# Refining a nanobody against a DUF1330 domain

The target was a DUF1330 domain-containing protein from Alphaproteobacteria, and the sequence used may represent just one domain of it. The binding site lay on a helical surface mixing charged, polar and nonpolar side chains.

Target sequence: MTAFYIARVDITDRETYAEYARIAPGTVIAHGGKYRVRDGRTKTLEGKENNARNVVIEFPSFAQAEAWYNSPEYQAIIPTRQEASESDHFIVEGYW

Starting nanobody (VHH): EVQLVESGGGLVQAGGSLRLSCVASGITISGLAFAWYRQPPGNERDWVATIFPSRTNYADSVKGRFTVSRDNAKNTLYLQMNSLEPEDTATYYCWDLDNKIWGQGTLVTVSS

This is the structural model for those sequences.
């Protein structure tokens, strides 16, 4: 059953965030992840305006998404992301 | 071929200091990101520190005691380890985050 990592990121330091963003895709690919949304066009339909950077990554399984997030190579860059942004992050199981 | 070679490990008494080196060949380290990891005996590799061109980050367990740095002219990364504790005993590895290359490791043993 596929799973999705979803994040809504408000970048507060673009130069620092760019350093994280350069490395992060390689860690995702190493764990079988595929970006499905990476800061694509957003239109707010209801509620408060959302100008956040939206990220959706598909993983082959919930376990692989967890393994990626907890991997030594991804853990090494999380502090840089956290210093450069305010964000929500979670993993959800897909429906198929 | 890209290689990373760590050195500077050894036996040190608790409270002591060591400086580890990670010499890169086949690449130029300028503009790249590197990390130090350590693997305690019988355990998994743990993240220690990351150095980006613009900033460094440290694991909570080493903050204030360890400092990571780079010398682009010597194509070398450093890990300065101060106030060493027995819990710091591990094989230390450098990792090239851009090229995804591990060094071979250098053993640090901290005796009480």
């Amino acid at each position: 059953m596929t799973a999705f990592y979803i994040a809504r990121v408000d970048i507060t330091d673009r130069e620092t965030y760019a350093e994280y963003a350069r490395i992060a895709p390689g860690t995702v690919i190493a764990h079988g992840g595929k970006y499905r949304v990476r800061d694509g066009r957003t239109k707010t339909l209801e509620g408060k305006e959302n100008n956040a950077r939206n990220v959706v990554i598909e993983f082959p399984s919930f376990a692989q998404a967890e393994a990626w997030y907890n991997s030594p190579e991804y853990q090494a860059i999380i502090p840089t992301r956290q210093e450069a942004s305010e964000s929500d992050h979670f993993i959800v199981e897909g429906y198929w | 071929e890209v290689q990373l070679v760590e050195s500077g490990g050894g036996l040190v008494q608790a409270g002591g200091s060591l400086r580890l080196s990670c010499v890169a060949s086949g690449i130029t380290i300028s503009g790249l990101a590197f990390a130090w990891y350590r693997q305690p005996p019988g355990n998994e590799r743990d993240w220690v520190a990351t150095i980006f061109p613009s900033r460094t980050n440290y694991a909570d367990s080493v903050k204030g005691r360890f400092t990571v740095s780079r010398d682009n002219a010597k194509n070398t990364l450093y890990l300065q380890m101060n106030s060493l504790e027995p819990e710091d005993t591990a094989t230390y590895y450098c990792w090239d985050l851009d090229n995804k290359i591990w060094g071979q490791g250098t053993l640090v043993t901290v005796s009480s």

All structures and binding outcomes here were computed, and none was measured in an experiment. Residues are numbered sequentially along each chain, not by an antibody scheme. Every mutation was in the nanobody, and each step was built on and compared with the best design so far.

## Step 1: F52N+S54G

In CDR2, F52 packed against target E19, I77 and T80, while S54 hydrogen-bonded to E19 through its side chain and backbone. Predicted binding was greatly reduced, and the pair was dropped. No reliable pose emerged. Losing either the nonpolar ring or the serine hydroxyl could have been responsible.

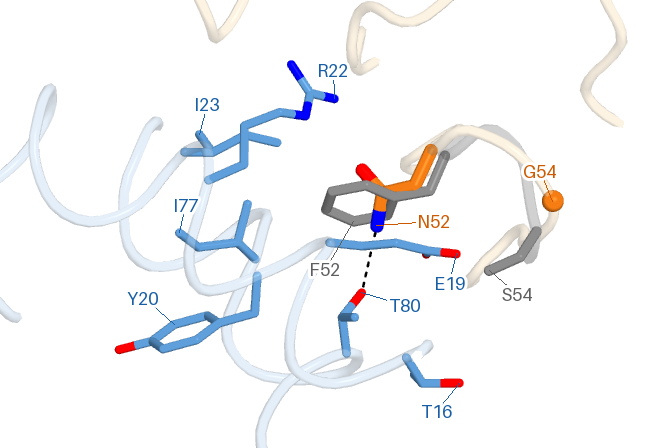
F52N+S54G near target E19, I77 and T80, with old side chains in gray, new ones in orange and target residues in blue. These views use one predicted model apiece and draw its polar contacts as dashes; only those that persist from model to model count as bonds in the text.

## Step 2: T50Y

T50, in CDR2, formed a hydrogen bond to the backbone of target A76. Tyrosine was predicted to be strongly deleterious and was not kept. The complex could not be modelled with confidence, perhaps because a long aromatic side chain did not fit where threonine had reached the helix backbone.

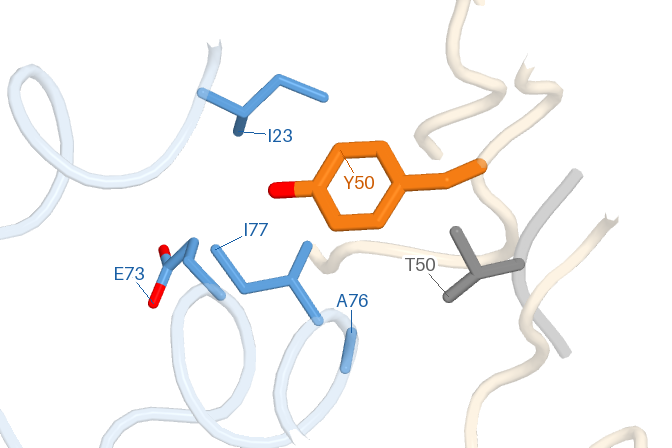
T50Y with target I23, E73, A76 and I77.

## Step 3: A33F+N57R

A33, in CDR1, only grazed target R22 and I23. N57, in CDR2, lay against target P79 and hydrogen-bonded to T80 and E83. Together the mutations were expected to hurt binding badly, so both were discarded. The binding mode became uncertain. Both added bulk, making crowding plausible, though their effects could not be separated.

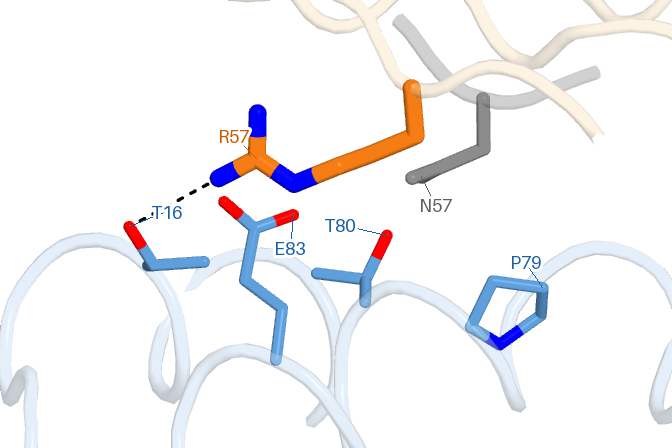
N57R with target T16, P79, T80 and E83.

## Step 4: F52M

This mutation replaced the CDR2 ring resting on target E19, I77 and T80. Predicted binding was improved, and M52 was carried forward. Methionine packed against E19, I23 and T80, and the neighboring binder residue P53 gained contact with E19. A flexible side chain that was still hydrophobic probably fitted between the target's helices better than a rigid ring.

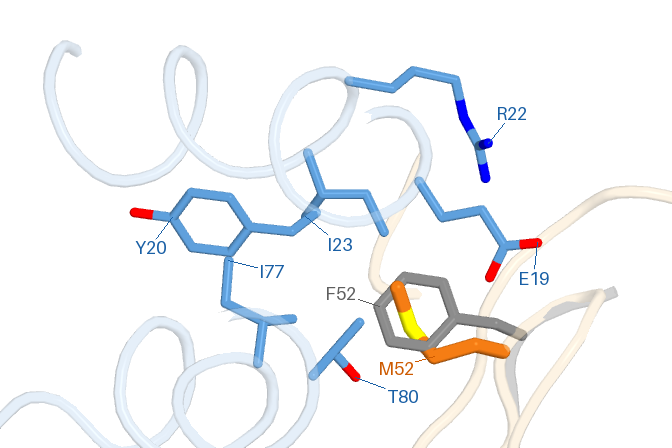
F52M among target E19, I23, I77 and T80.

## Step 5: A33Q

The small CDR1 alanine made only faint contact with target R22 and I23. Glutamine sharply reduced predicted binding, and alanine stayed. With no dependable pose, the cause was unclear, but both replacements tried here were larger, suggesting little spare room.

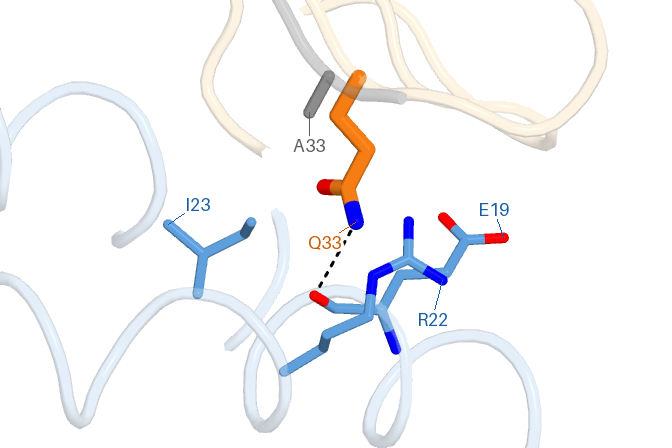
A33Q near target E19, R22 and I23.

## Step 6: D98W

D98, in CDR3, formed a salt bridge with target R22. The mutation was predicted to be deleterious and was set aside. Tryptophan did pack against R22 and I23, but that contact apparently failed to compensate for the lost charge pairing.

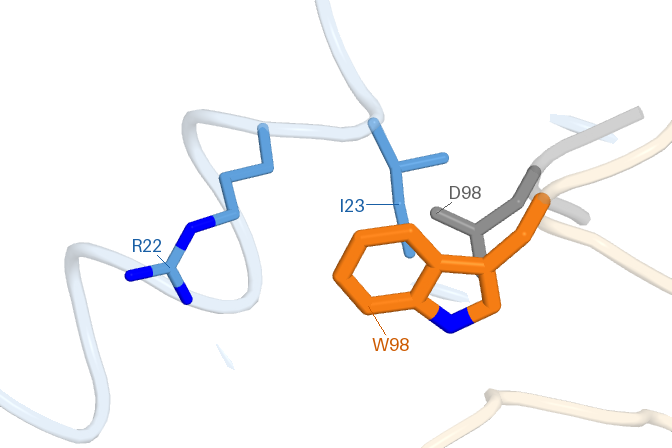
D98W beside target R22 and I23.

## Step 7: W95A

W95, at the base of CDR3, just brushed target E73. Alanine was expected to help binding and joined the best design so far. A95 made no persistent target contact itself. Binder framework residue Y37 lost its hydrogen bond to the backbone of target P72 but gained packing on E73 and A76, while target I77 passed from binder L97 to M52. Removing the bulky ring may have let the surrounding residues settle more closely.

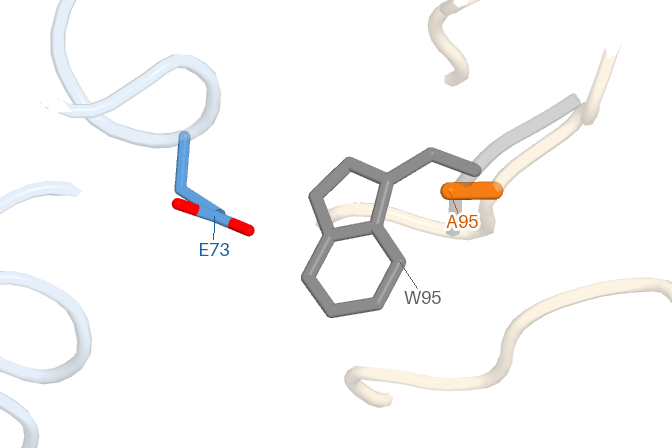
W95A near target E73.

## Step 8: R55Y+D98N

By now R55, in CDR2, formed salt bridges with target D13 and E83, hydrogen-bonded to T16, and packed against T16, T80 and E83. D98 was paired with target R22. Predicted binding was much reduced, and neither mutation was retained.

Y55 kept the packing without the polar bonds, and N98 scarcely reached R22 and I23. Also lost were binder G31's backbone hydrogen bond to R22, M52's contact with I77 and N57's hydrogen bond to E83. Neutralizing D98 may have contributed, in line with step 6, but its share could not be isolated.

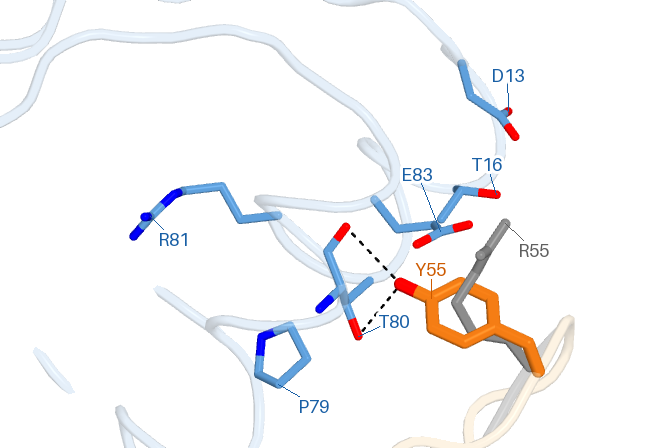
R55Y with target D13, T16, T80 and E83.

## Step 9: N57I

The CDR2 asparagine rested on target P79 and hydrogen-bonded to T80 and E83. Isoleucine was expected to hurt binding, so the design stayed as it was. I57 packed against P79 and T80 but could not form those hydrogen bonds, and binder R55 lost its packing on T80. This edge of the site seemed to prefer a polar partner.

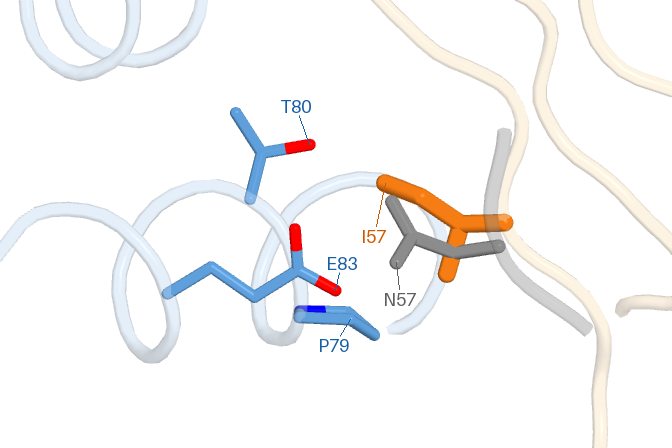
N57I beside target P79, T80 and E83.

## Step 10: R55G+N57H

These CDR2 residues both engaged target T80 and E83, with R55 also reaching D13 and T16, and N57 lying on P79. The pair was predicted to be beneficial, and both mutations were adopted.

G55 had no lasting target contact. H57 packed against P79 and E83 and hydrogen-bonded to E83, while binder S54 gained packing on T16. Histidine may have combined useful packing with a polar bond, or glycine may have relaxed the loop. Neither was tested alone, but the arginine's salt bridges were evidently dispensable in this combination.

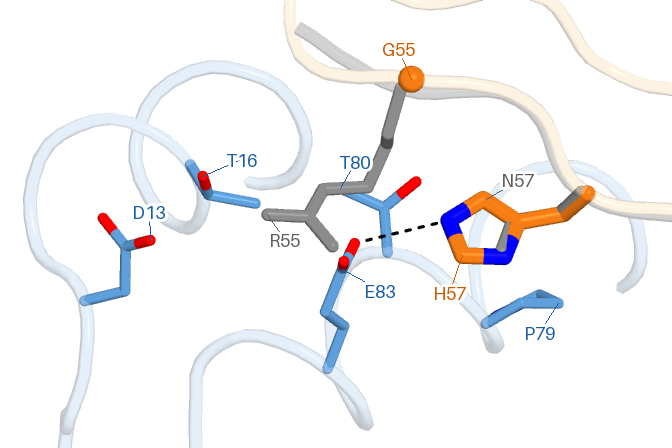
R55G+N57H with target D13, T16, P79, T80 and E83.

## Step 11: L97F

L97, in CDR3, made a hydrophobic contact with target I23. Phenylalanine greatly reduced predicted binding and was rejected. The variant had no trustworthy pose. Since the ring was also nonpolar, its size or shape was the likelier problem.

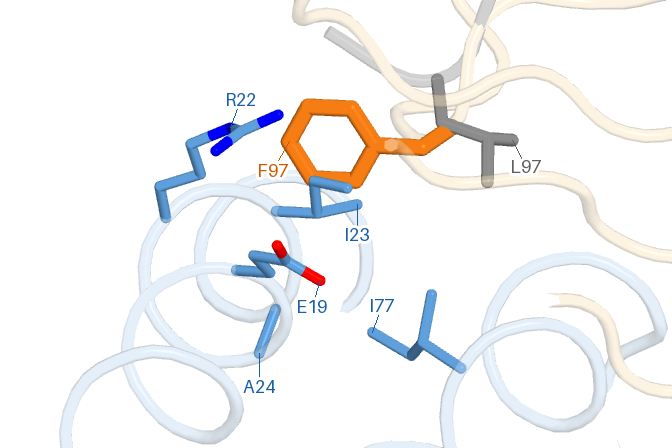
L97F laid onto the earlier design's pose, near target R22, I23 and I77.

## Step 12: T50Y

This mutation returned in the updated design, where T50 still hydrogen-bonded to the backbone of target A76. It was again predicted to be strongly deleterious, and threonine remained.

This time the nanobody shifted. Y50 packed against target I23, E73, A76 and I77 and hydrogen-bonded to the E73 backbone, while binder W47 gained contact with E73 and H57 with A76. However, binder G31 lost its bond to R22, and Y37 came away from P72 and E73. Tyrosine appeared to make room for itself at the expense of the established fit.

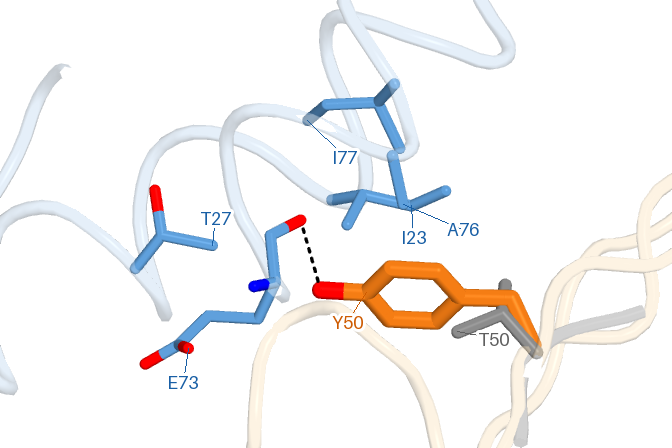
T50Y with the old binder laid onto the new pose, near target I23, E73, A76 and I77.

## Step 13: H57I

In CDR2, H57 lay against target P79 and E83 and hydrogen-bonded to E83. Isoleucine was expected to hurt binding severely and was not kept. No convincing pose was found. As in step 9, a polar bond was removed, and it may have mattered more now that R55 was no longer there to engage E83.

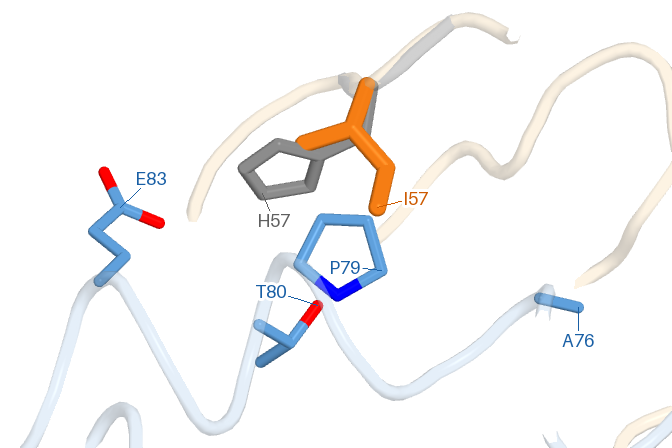
H57I laid onto the earlier design's pose, near target P79, T80 and E83.

## Step 14: G31W

G31, in CDR1, hydrogen-bonded to target R22 through its backbone. Predicted binding was heavily reduced, so glycine was retained. The pose became unreliable, and the contacts offered no clear explanation. Possibly the loop needed a backbone conformation that glycine adopts more easily.

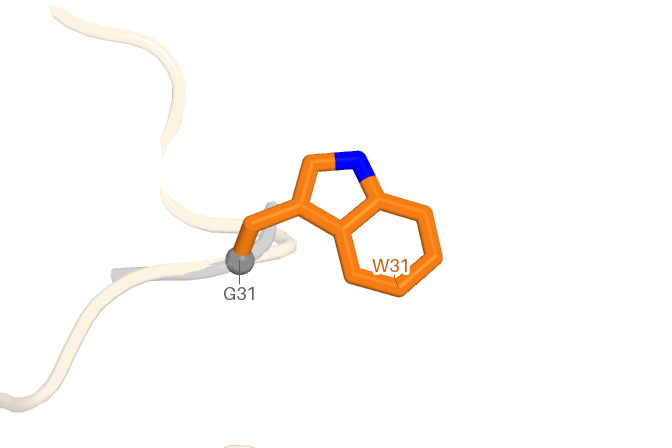
G31W laid onto the earlier design's pose, with no target residue close enough to be drawn.

## Step 15: L97E

Here an acidic residue replaced the CDR3 leucine that packed on target I23. The change was predicted to be highly deleterious and was discarded. No well-defined complex resulted. Placing a charge against a hydrophobic side chain was probably costly.

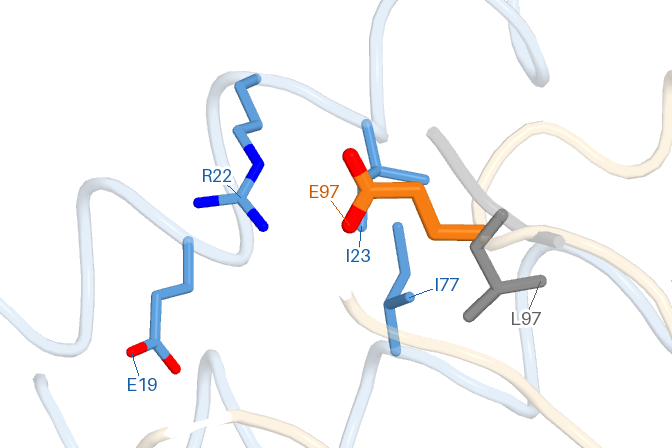
L97E laid onto the earlier design's pose, near target E19, R22, I23 and I77.

## Step 16: L97T

The same leucine, resting on target I23, was exchanged for a shorter, polar residue. Threonine was expected to hurt binding greatly, and leucine stayed. Again the pose was uncertain. Taken together, the aromatic, charged and small polar replacements suggested that both leucine's shape and its hydrophobicity mattered.

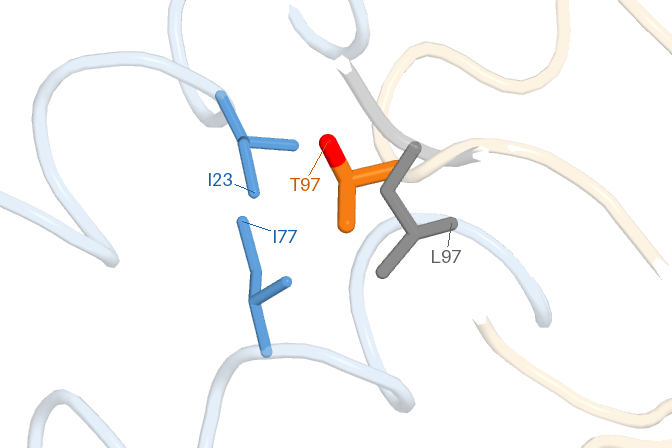
L97T laid onto the earlier design's pose, near target I23 and I77.

## The resulting design

The best design overall came from step 10 and carried F52M+R55G+N57H+W95A. Its predicted binding was greatly improved over the start, and its interface was modelled with confidence.

Final nanobody: EVQLVESGGGLVQAGGSLRLSCVASGITISGLAFAWYRQPPGNERDWVATIMPSGTHYADSVKGRFTVSRDNAKNTLYLQMNSLEPEDTATYYCADLDNKIWGQGTLVTVSS

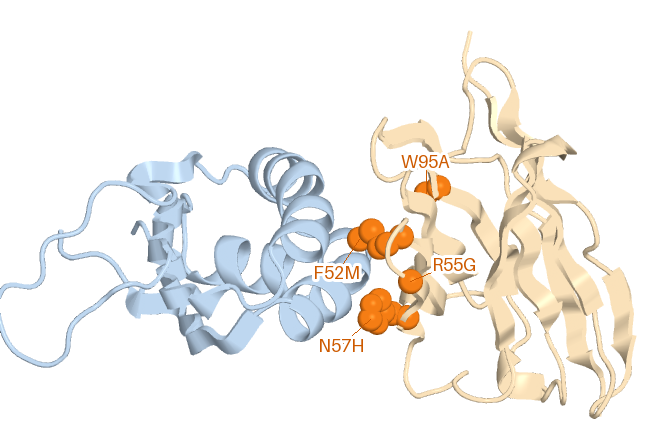
The whole final complex, with the target in pale blue, the binder in pale orange and side chains that differ from the start as orange spheres.

## What this target wants from a binder

The predictions favored well-fitted aliphatic side chains at the hydrophobic center: binder M52 against target I23 and I77, and L97 against I23. Binder framework residues Y37 and W47 covered the stretch from target P72 to P79, and K100 rested on G26, though none of these three was varied.

Around that center, the predictions favored polar partners. Target R22 was met by the acidic binder D98 and the backbone of G31, target E19 by S54, and the backbone of target A76 by the compact T50. Facing target E83, binder position 57 did best with a hydrogen-bonding side chain, namely histidine in combination with G55.

The changes to avoid, by these predictions, were added bulk at binder positions 31, 33 and 50, isoleucine at 57, loss of the acid at 98, and aromatic or polar replacements for L97. A small residue was favored at 95, where removing a marginal contact appeared to improve the fit nearby.